Scientist: A glutamate on one of the target's helices sits against both CDR1 and CDR3 of this nanobody. The target is a metazoan cullin neddylation domain-containing protein, possibly just one domain of it.

Target sequence: MRKVFKVEEDRRHEVEAAIVRIMKARKMLSHSELIVESTNQLKARFNPDPMLIKRRIENLIERDYLKRDDQDQKLYHYIT

Starting nanobody: EVQLVESGGGLVQAGGSLRLSCVASGINLDDNTMAWYRQPPGNERDWVATIYKTYTKYADSVKGRFTVSRDNAKNTLYLQMNSLEPEDTATYYCWDTRNQIWGQGTLVTVSS

Colleague: That is the target's E33, numbering each chain sequentially. CDR2 lies over the target's strand residues M28 and L75 and reaches loop residue D72. Every structure and binding effect here is computed, not measured.

Scientist: What does R to H at position 98, in CDR3, do?

Colleague: It is predicted to be harmful. The arginine forms a salt bridge with the target's E33 and a hydrogen bond with its S32. Histidine, shorter and mostly neutral, only grazes E33 and V36, so reach and charge probably matter. The binder's Q100 also loses its hydrogen bond to target N40.

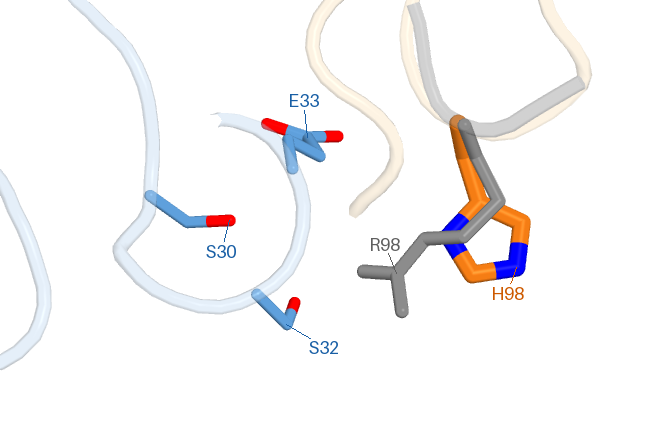
R to H at position 98 near target S32 and E33, with the old side chain gray, the new one orange and target residues blue. Here and below, any dashes link polar atoms that lie close in one sampled model; the text counts only contacts that most of the models share.

Scientist: And Y to H at position 52, in CDR2?

Colleague: Predicted affinity decreases sharply. The tyrosine rests on the target's S30 and L75 and hydrogen bonds to D72. The mutant has no reliable placement, so its contacts cannot explain the loss.

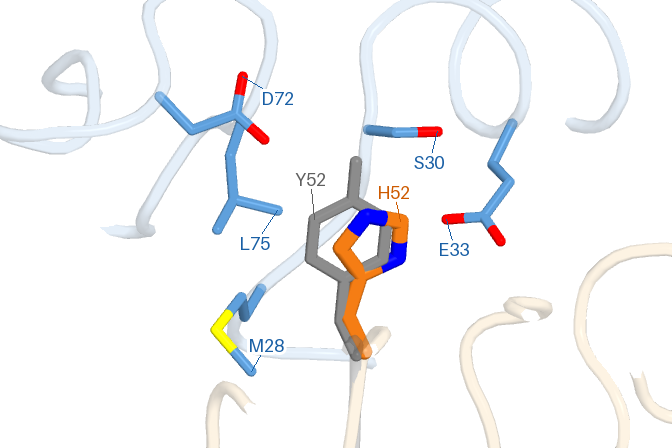
Y to H at position 52, with target S30, D72 and L75.

Scientist: How about T to A at position 97, in CDR3?

Colleague: This mutant is a better predicted binder and becomes the running best. Threonine lies against the target's L29 and E33, alanine against E33 alone. The binder's R98 and Q100 lose hydrogen bonds to target S32 and N40, so the contacts offer no obvious reason for the gain. Perhaps a smaller side chain fits more easily.

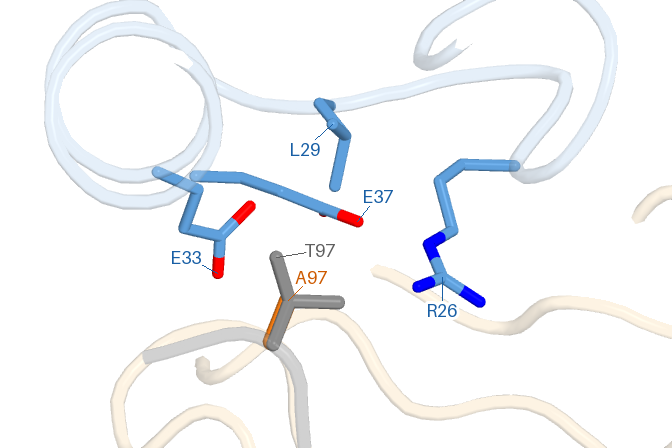
T to A at position 97, with target L29 and E33.

Scientist: What happens with K to L at position 57, in CDR2?

Colleague: It is predicted to destabilize the complex greatly. Lysine lies along the target's M28 and H77 and hydrogen bonds to H77, which a leucine side chain cannot do. The nanobody shifts, leaving leucine against target N47, and the binder's T50 loses its bond to the backbone of target R26.

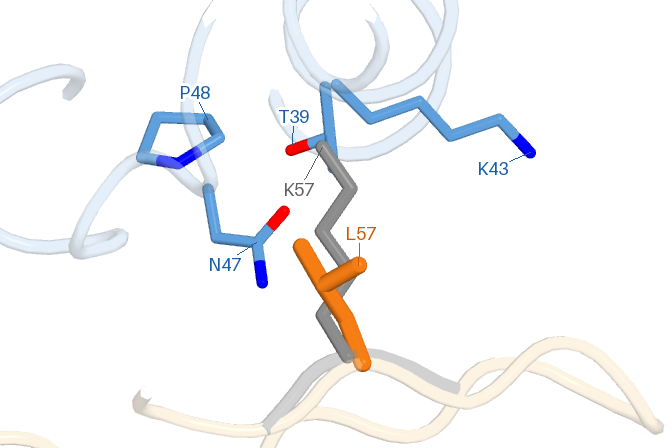
K to L at position 57, with target T39 and N47 and the old binder overlaid on the new pose.

Scientist: And K to W at position 57?

Colleague: That is computed to be strongly unfavorable. The nanobody binds in another orientation, with tryptophan on the target's V36, T39 and N47. Both replacements leave M28 and H77, suggesting that a slender, flexible chain with a polar tip suits that spot.

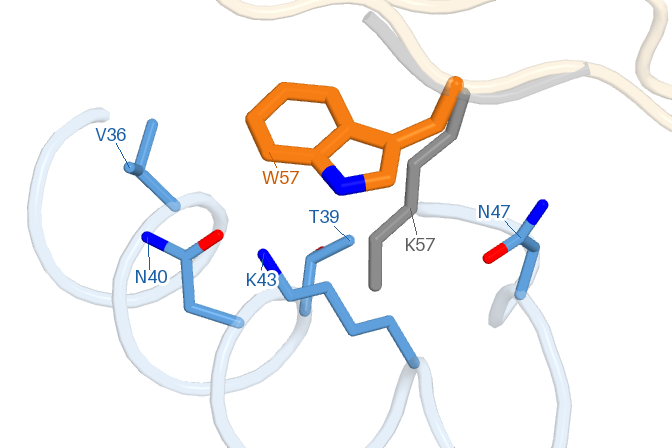
K to W at position 57, with target V36, T39 and N47 and the old binder overlaid on the new pose.

Scientist: What about T to I at position 33, in CDR1?

Colleague: The mutant is a much poorer predicted binder. Threonine hydrogen bonds to the target's E33 through both side chain and backbone. Isoleucine keeps the contact with target L29 but makes neither bond, and the binder's T50 and Y52 lose contacts too. The missing hydroxyl is a likely cause.

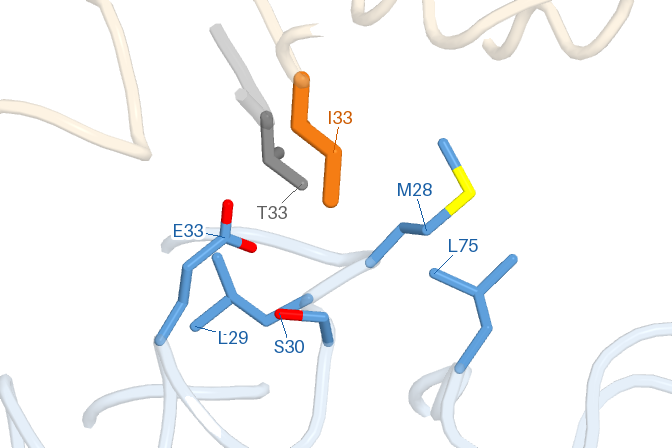
T to I at position 33, with target L29 and E33.

Scientist: Suppose N to K at position 32, in CDR1, comes with Y to H at position 52.

Colleague: Predicted affinity decreases steeply. Lysine, like asparagine, only brushes the target's E33. Histidine keeps tyrosine's contacts with target M28 and L75 but loses S30 and the hydrogen bond to D72. That looks the likelier cause, though the pair does not separate the substitutions.

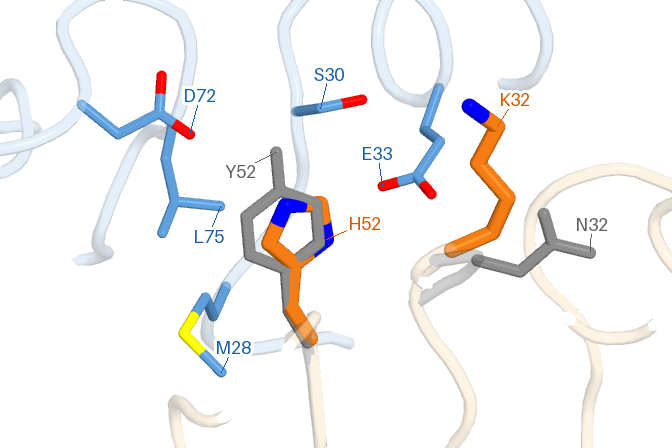
N to K at position 32 and Y to H at position 52, with target E33, D72 and L75.

Scientist: What of Q to L at position 100, in CDR3?

Colleague: It is predicted to be harmless, with no real gain, so the running best stands. Both side chains lie on the target's helix at V36 and E37, and leucine also reaches N40. The amide seems dispensable.

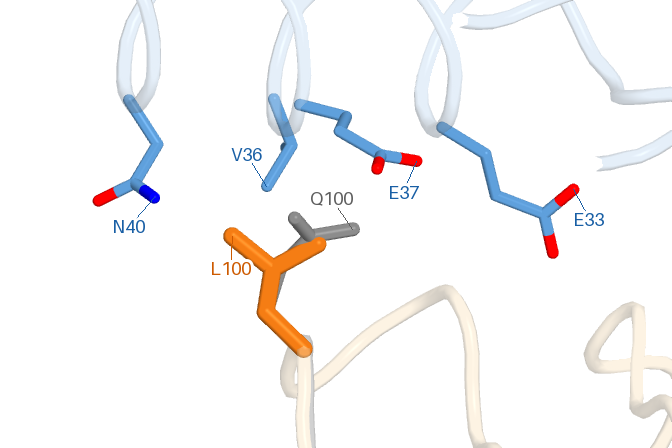
Q to L at position 100, with target V36, E37 and N40.

Scientist: And T to Q at position 33?

Colleague: That is predicted to be very harmful. Glutamine can donate hydrogen bonds, but its longer chain may not reproduce threonine's close fit to the target's E33. This is conjecture, because the mutant's position on the target is uncertain.

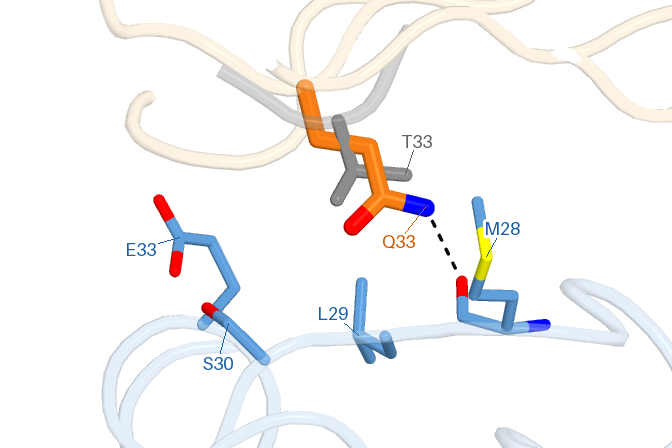
T to Q at position 33, with target L29 and E33.

Scientist: How does N to H at position 32 fare with Y to I at position 55, in CDR2?

Colleague: The pair is computed to be favorable, and both join A97 in the running best. Position 32 still only skims the target's E33. Isoleucine keeps tyrosine's hydrophobic contacts with target M28 and L75 while giving up the hydrogen bond to D69. The binder's R98 gains packing and a salt bridge with E33, although its T33, T50 and K57 shed contacts. The salt bridge may contribute, but neither substitution can be credited alone.

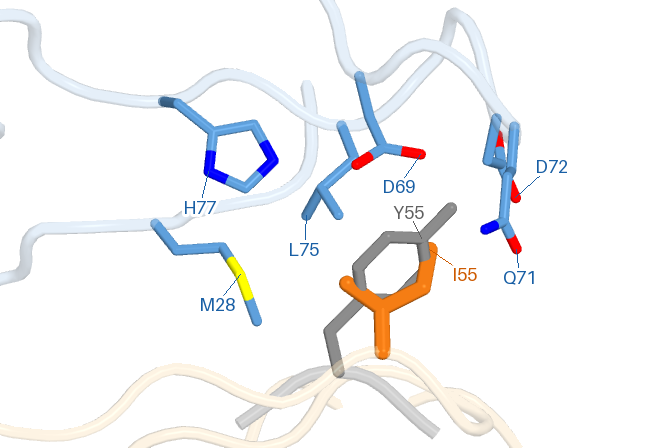
Y to I at position 55, with target M28, D69 and L75.

Scientist: What about T to I at position 33 plus A to R at position 97?

Colleague: Together they are predicted to destabilize the complex severely. Both original residues touch the target's E33. The pair removes a hydroxyl and adds bulk there, but no dependable binding geometry emerges to show which matters.

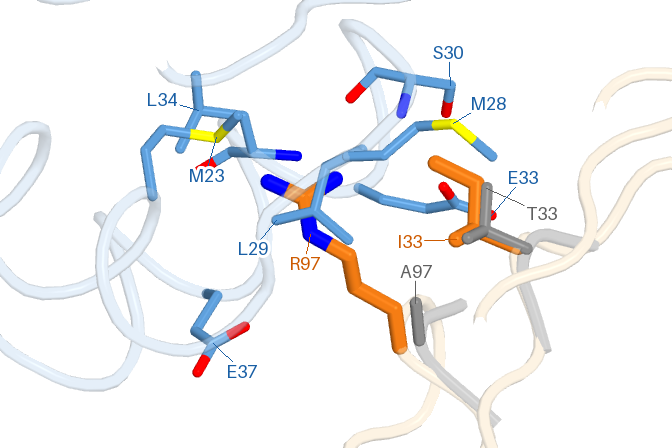
T to I at position 33 and A to R at position 97, overlaid on the earlier design's pose, with target L29, E33 and E37.

Scientist: And T to P at position 33?

Colleague: Predicted affinity decreases by a wide margin. Proline touches the target's E33 but has neither a hydroxyl nor a backbone NH to donate to it. The binder's Y52 also loses its hydrogen bond to target D72.

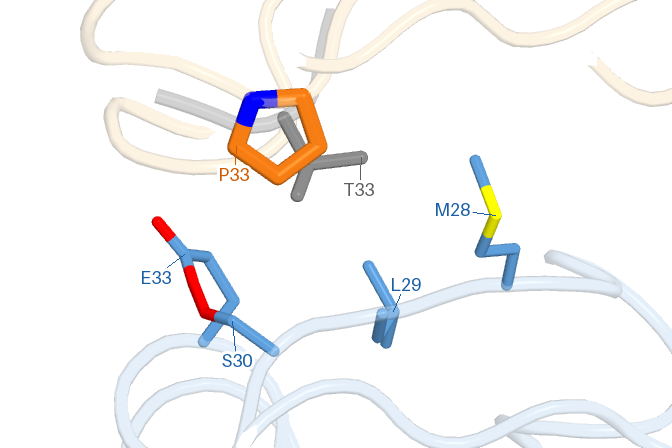
T to P at position 33, with target L29 and E33.

Scientist: What does A to N at position 97 do?

Colleague: It makes a far poorer predicted binder. Asparagine trades alanine's contact with the target's E33 for packing on L29 and hydrogen bonds to R26 and E37. Meanwhile, the binder's framework Y37 loses its bond to R26, and Y52 lets go of target D72. The new bonds seem to come at the expense of established ones.

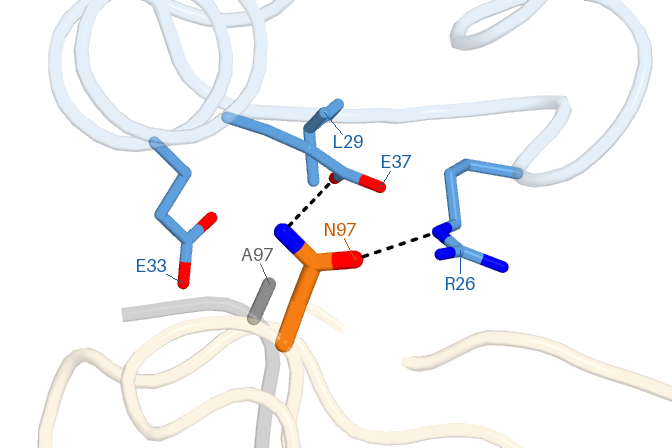
A to N at position 97, with target R26, L29 and E37.

Scientist: Take N to I at position 28, in CDR1, with Q to L at position 100.

Colleague: Predicted affinity is essentially unchanged, and neither is kept. The binder's position 28 makes no lasting contact either way. Leucine loses glutamine's hydrogen bond to the target's E37 but covers V36, E37 and N40, again suggesting that packing suffices.

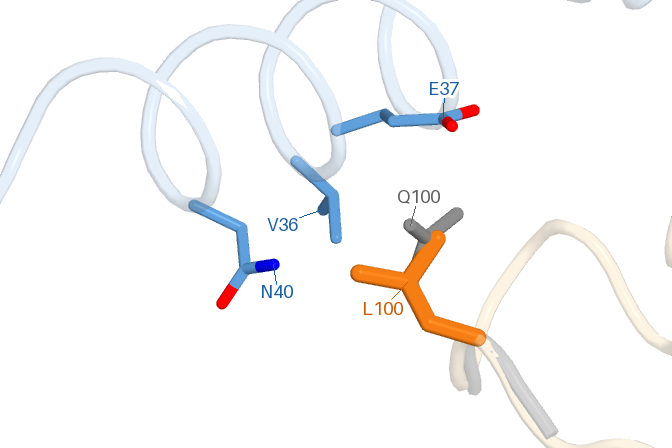
Q to L at position 100, with target V36, E37 and N40.

Scientist: And I to L at position 51, in CDR2, with A to H at position 97?

Colleague: The combination is computed to be highly unfavorable. Either residue at 51 hardly meets the target's M28. Histidine extends beyond target E33 to R26 and L29, while the binder's Q100 leaves target V36. Crowding at 97 would fit the asparagine result, though histidine is not isolated here.

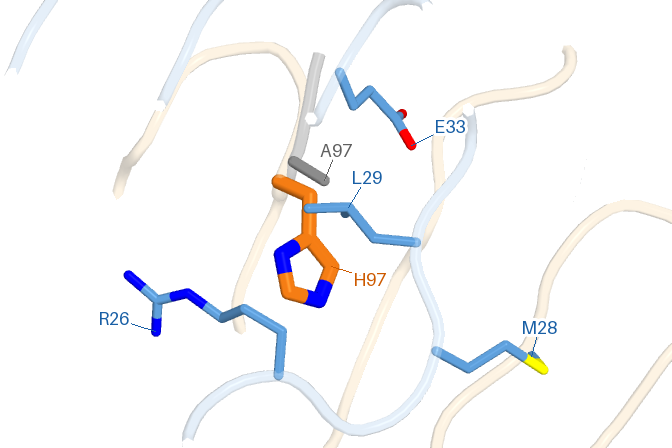
A to H at position 97, with target R26, L29 and E33.

Scientist: How about T to P at position 50, in CDR2, with A to G at position 97?

Colleague: They are predicted to be harmless but no help, so the running best stays. Proline rests on the target's M28 as threonine does, and glycine nearly loses touch with E33. The binder's T33 regains target L29, while K57 leaves M28. Going smaller at 97 appears tolerable in this pairing.

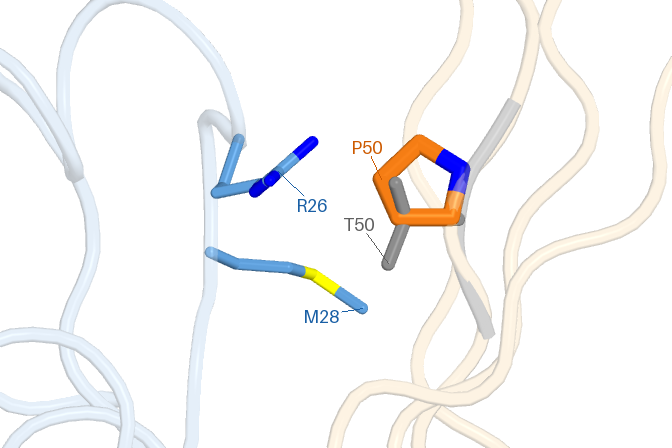
T to P at position 50, with target R26 and M28.

Scientist: What does T to I at position 33 do alone on the present running best?

Colleague: It is predicted to be harmful, though less so than before. Isoleucine again lies on the target's L29 without hydrogen bonding to E33, and the binder's Y52 loses its bond to target D72. Hydrophobic contact apparently cannot replace that polar anchor.

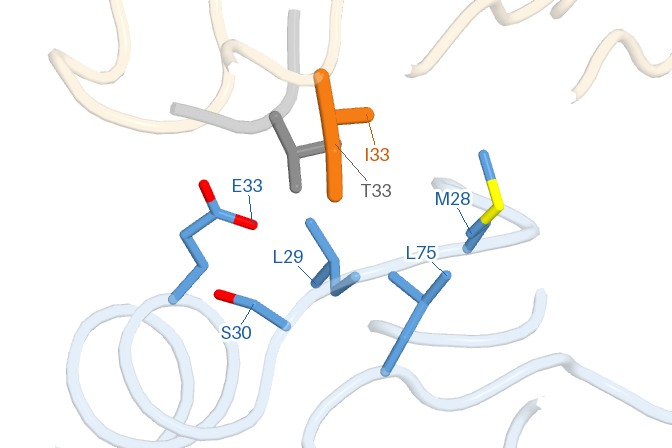
T to I at position 33, with target L29, S30 and E33.

Scientist: And Y to H at position 52 on this background?

Colleague: Here it is computed to be about neutral, and it is not kept. Histidine loses the target's S30 but retains L75 and the hydrogen bond to D72. Neither earlier histidine mutant shows that bond, so tolerance may depend on surroundings that let the shorter ring reach D72.

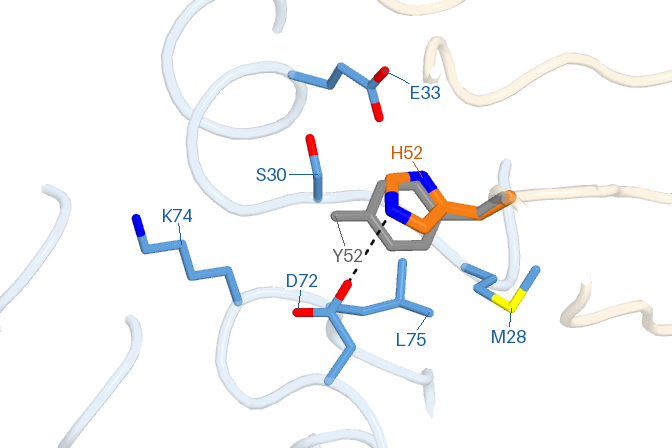
Y to H at position 52, with target S30, D72 and L75.

Scientist: Which design is best overall?

Colleague: The one carrying T to A at position 97, N to H at position 32 and Y to I at position 55. It is a far better predicted binder than the start, with a confidently modelled interface.

Final nanobody: EVQLVESGGGLVQAGGSLRLSCVASGINLDDHTMAWYRQPPGNERDWVATIYKTITKYADSVKGRFTVSRDNAKNTLYLQMNSLEPEDTATYYCWDARNQIWGQGTLVTVSS

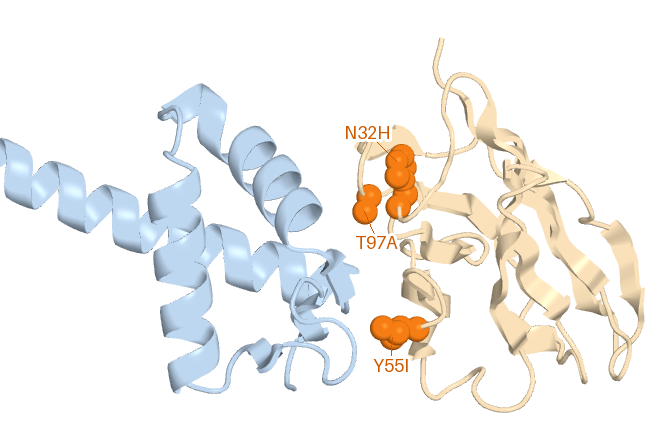
The final complex, with the target pale blue, the binder pale orange and the side chains that differ from the start as orange spheres.

Scientist: So what does this target want from a binder?

Colleague: The predictions favor meeting the target's E33 with threonine at binder position 33 and arginine at 98, with a small residue at 97. At target D72 they favor a hydrogen-bonding ring at 52, most reliably tyrosine, beside the salt bridge from the binder's K53. The patch formed by target M28 and L75 accepts isoleucine at 55, with lysine retained at 57. The binder's Y37, W47 and W95 meet the target around R26 and K27, though their preferences are untested, and position 100 takes glutamine or leucine. The predictions argue against replacing the threonine at 33, losing the charge at 98, putting leucine or tryptophan at 57, or enlarging 97, even when that adds contacts.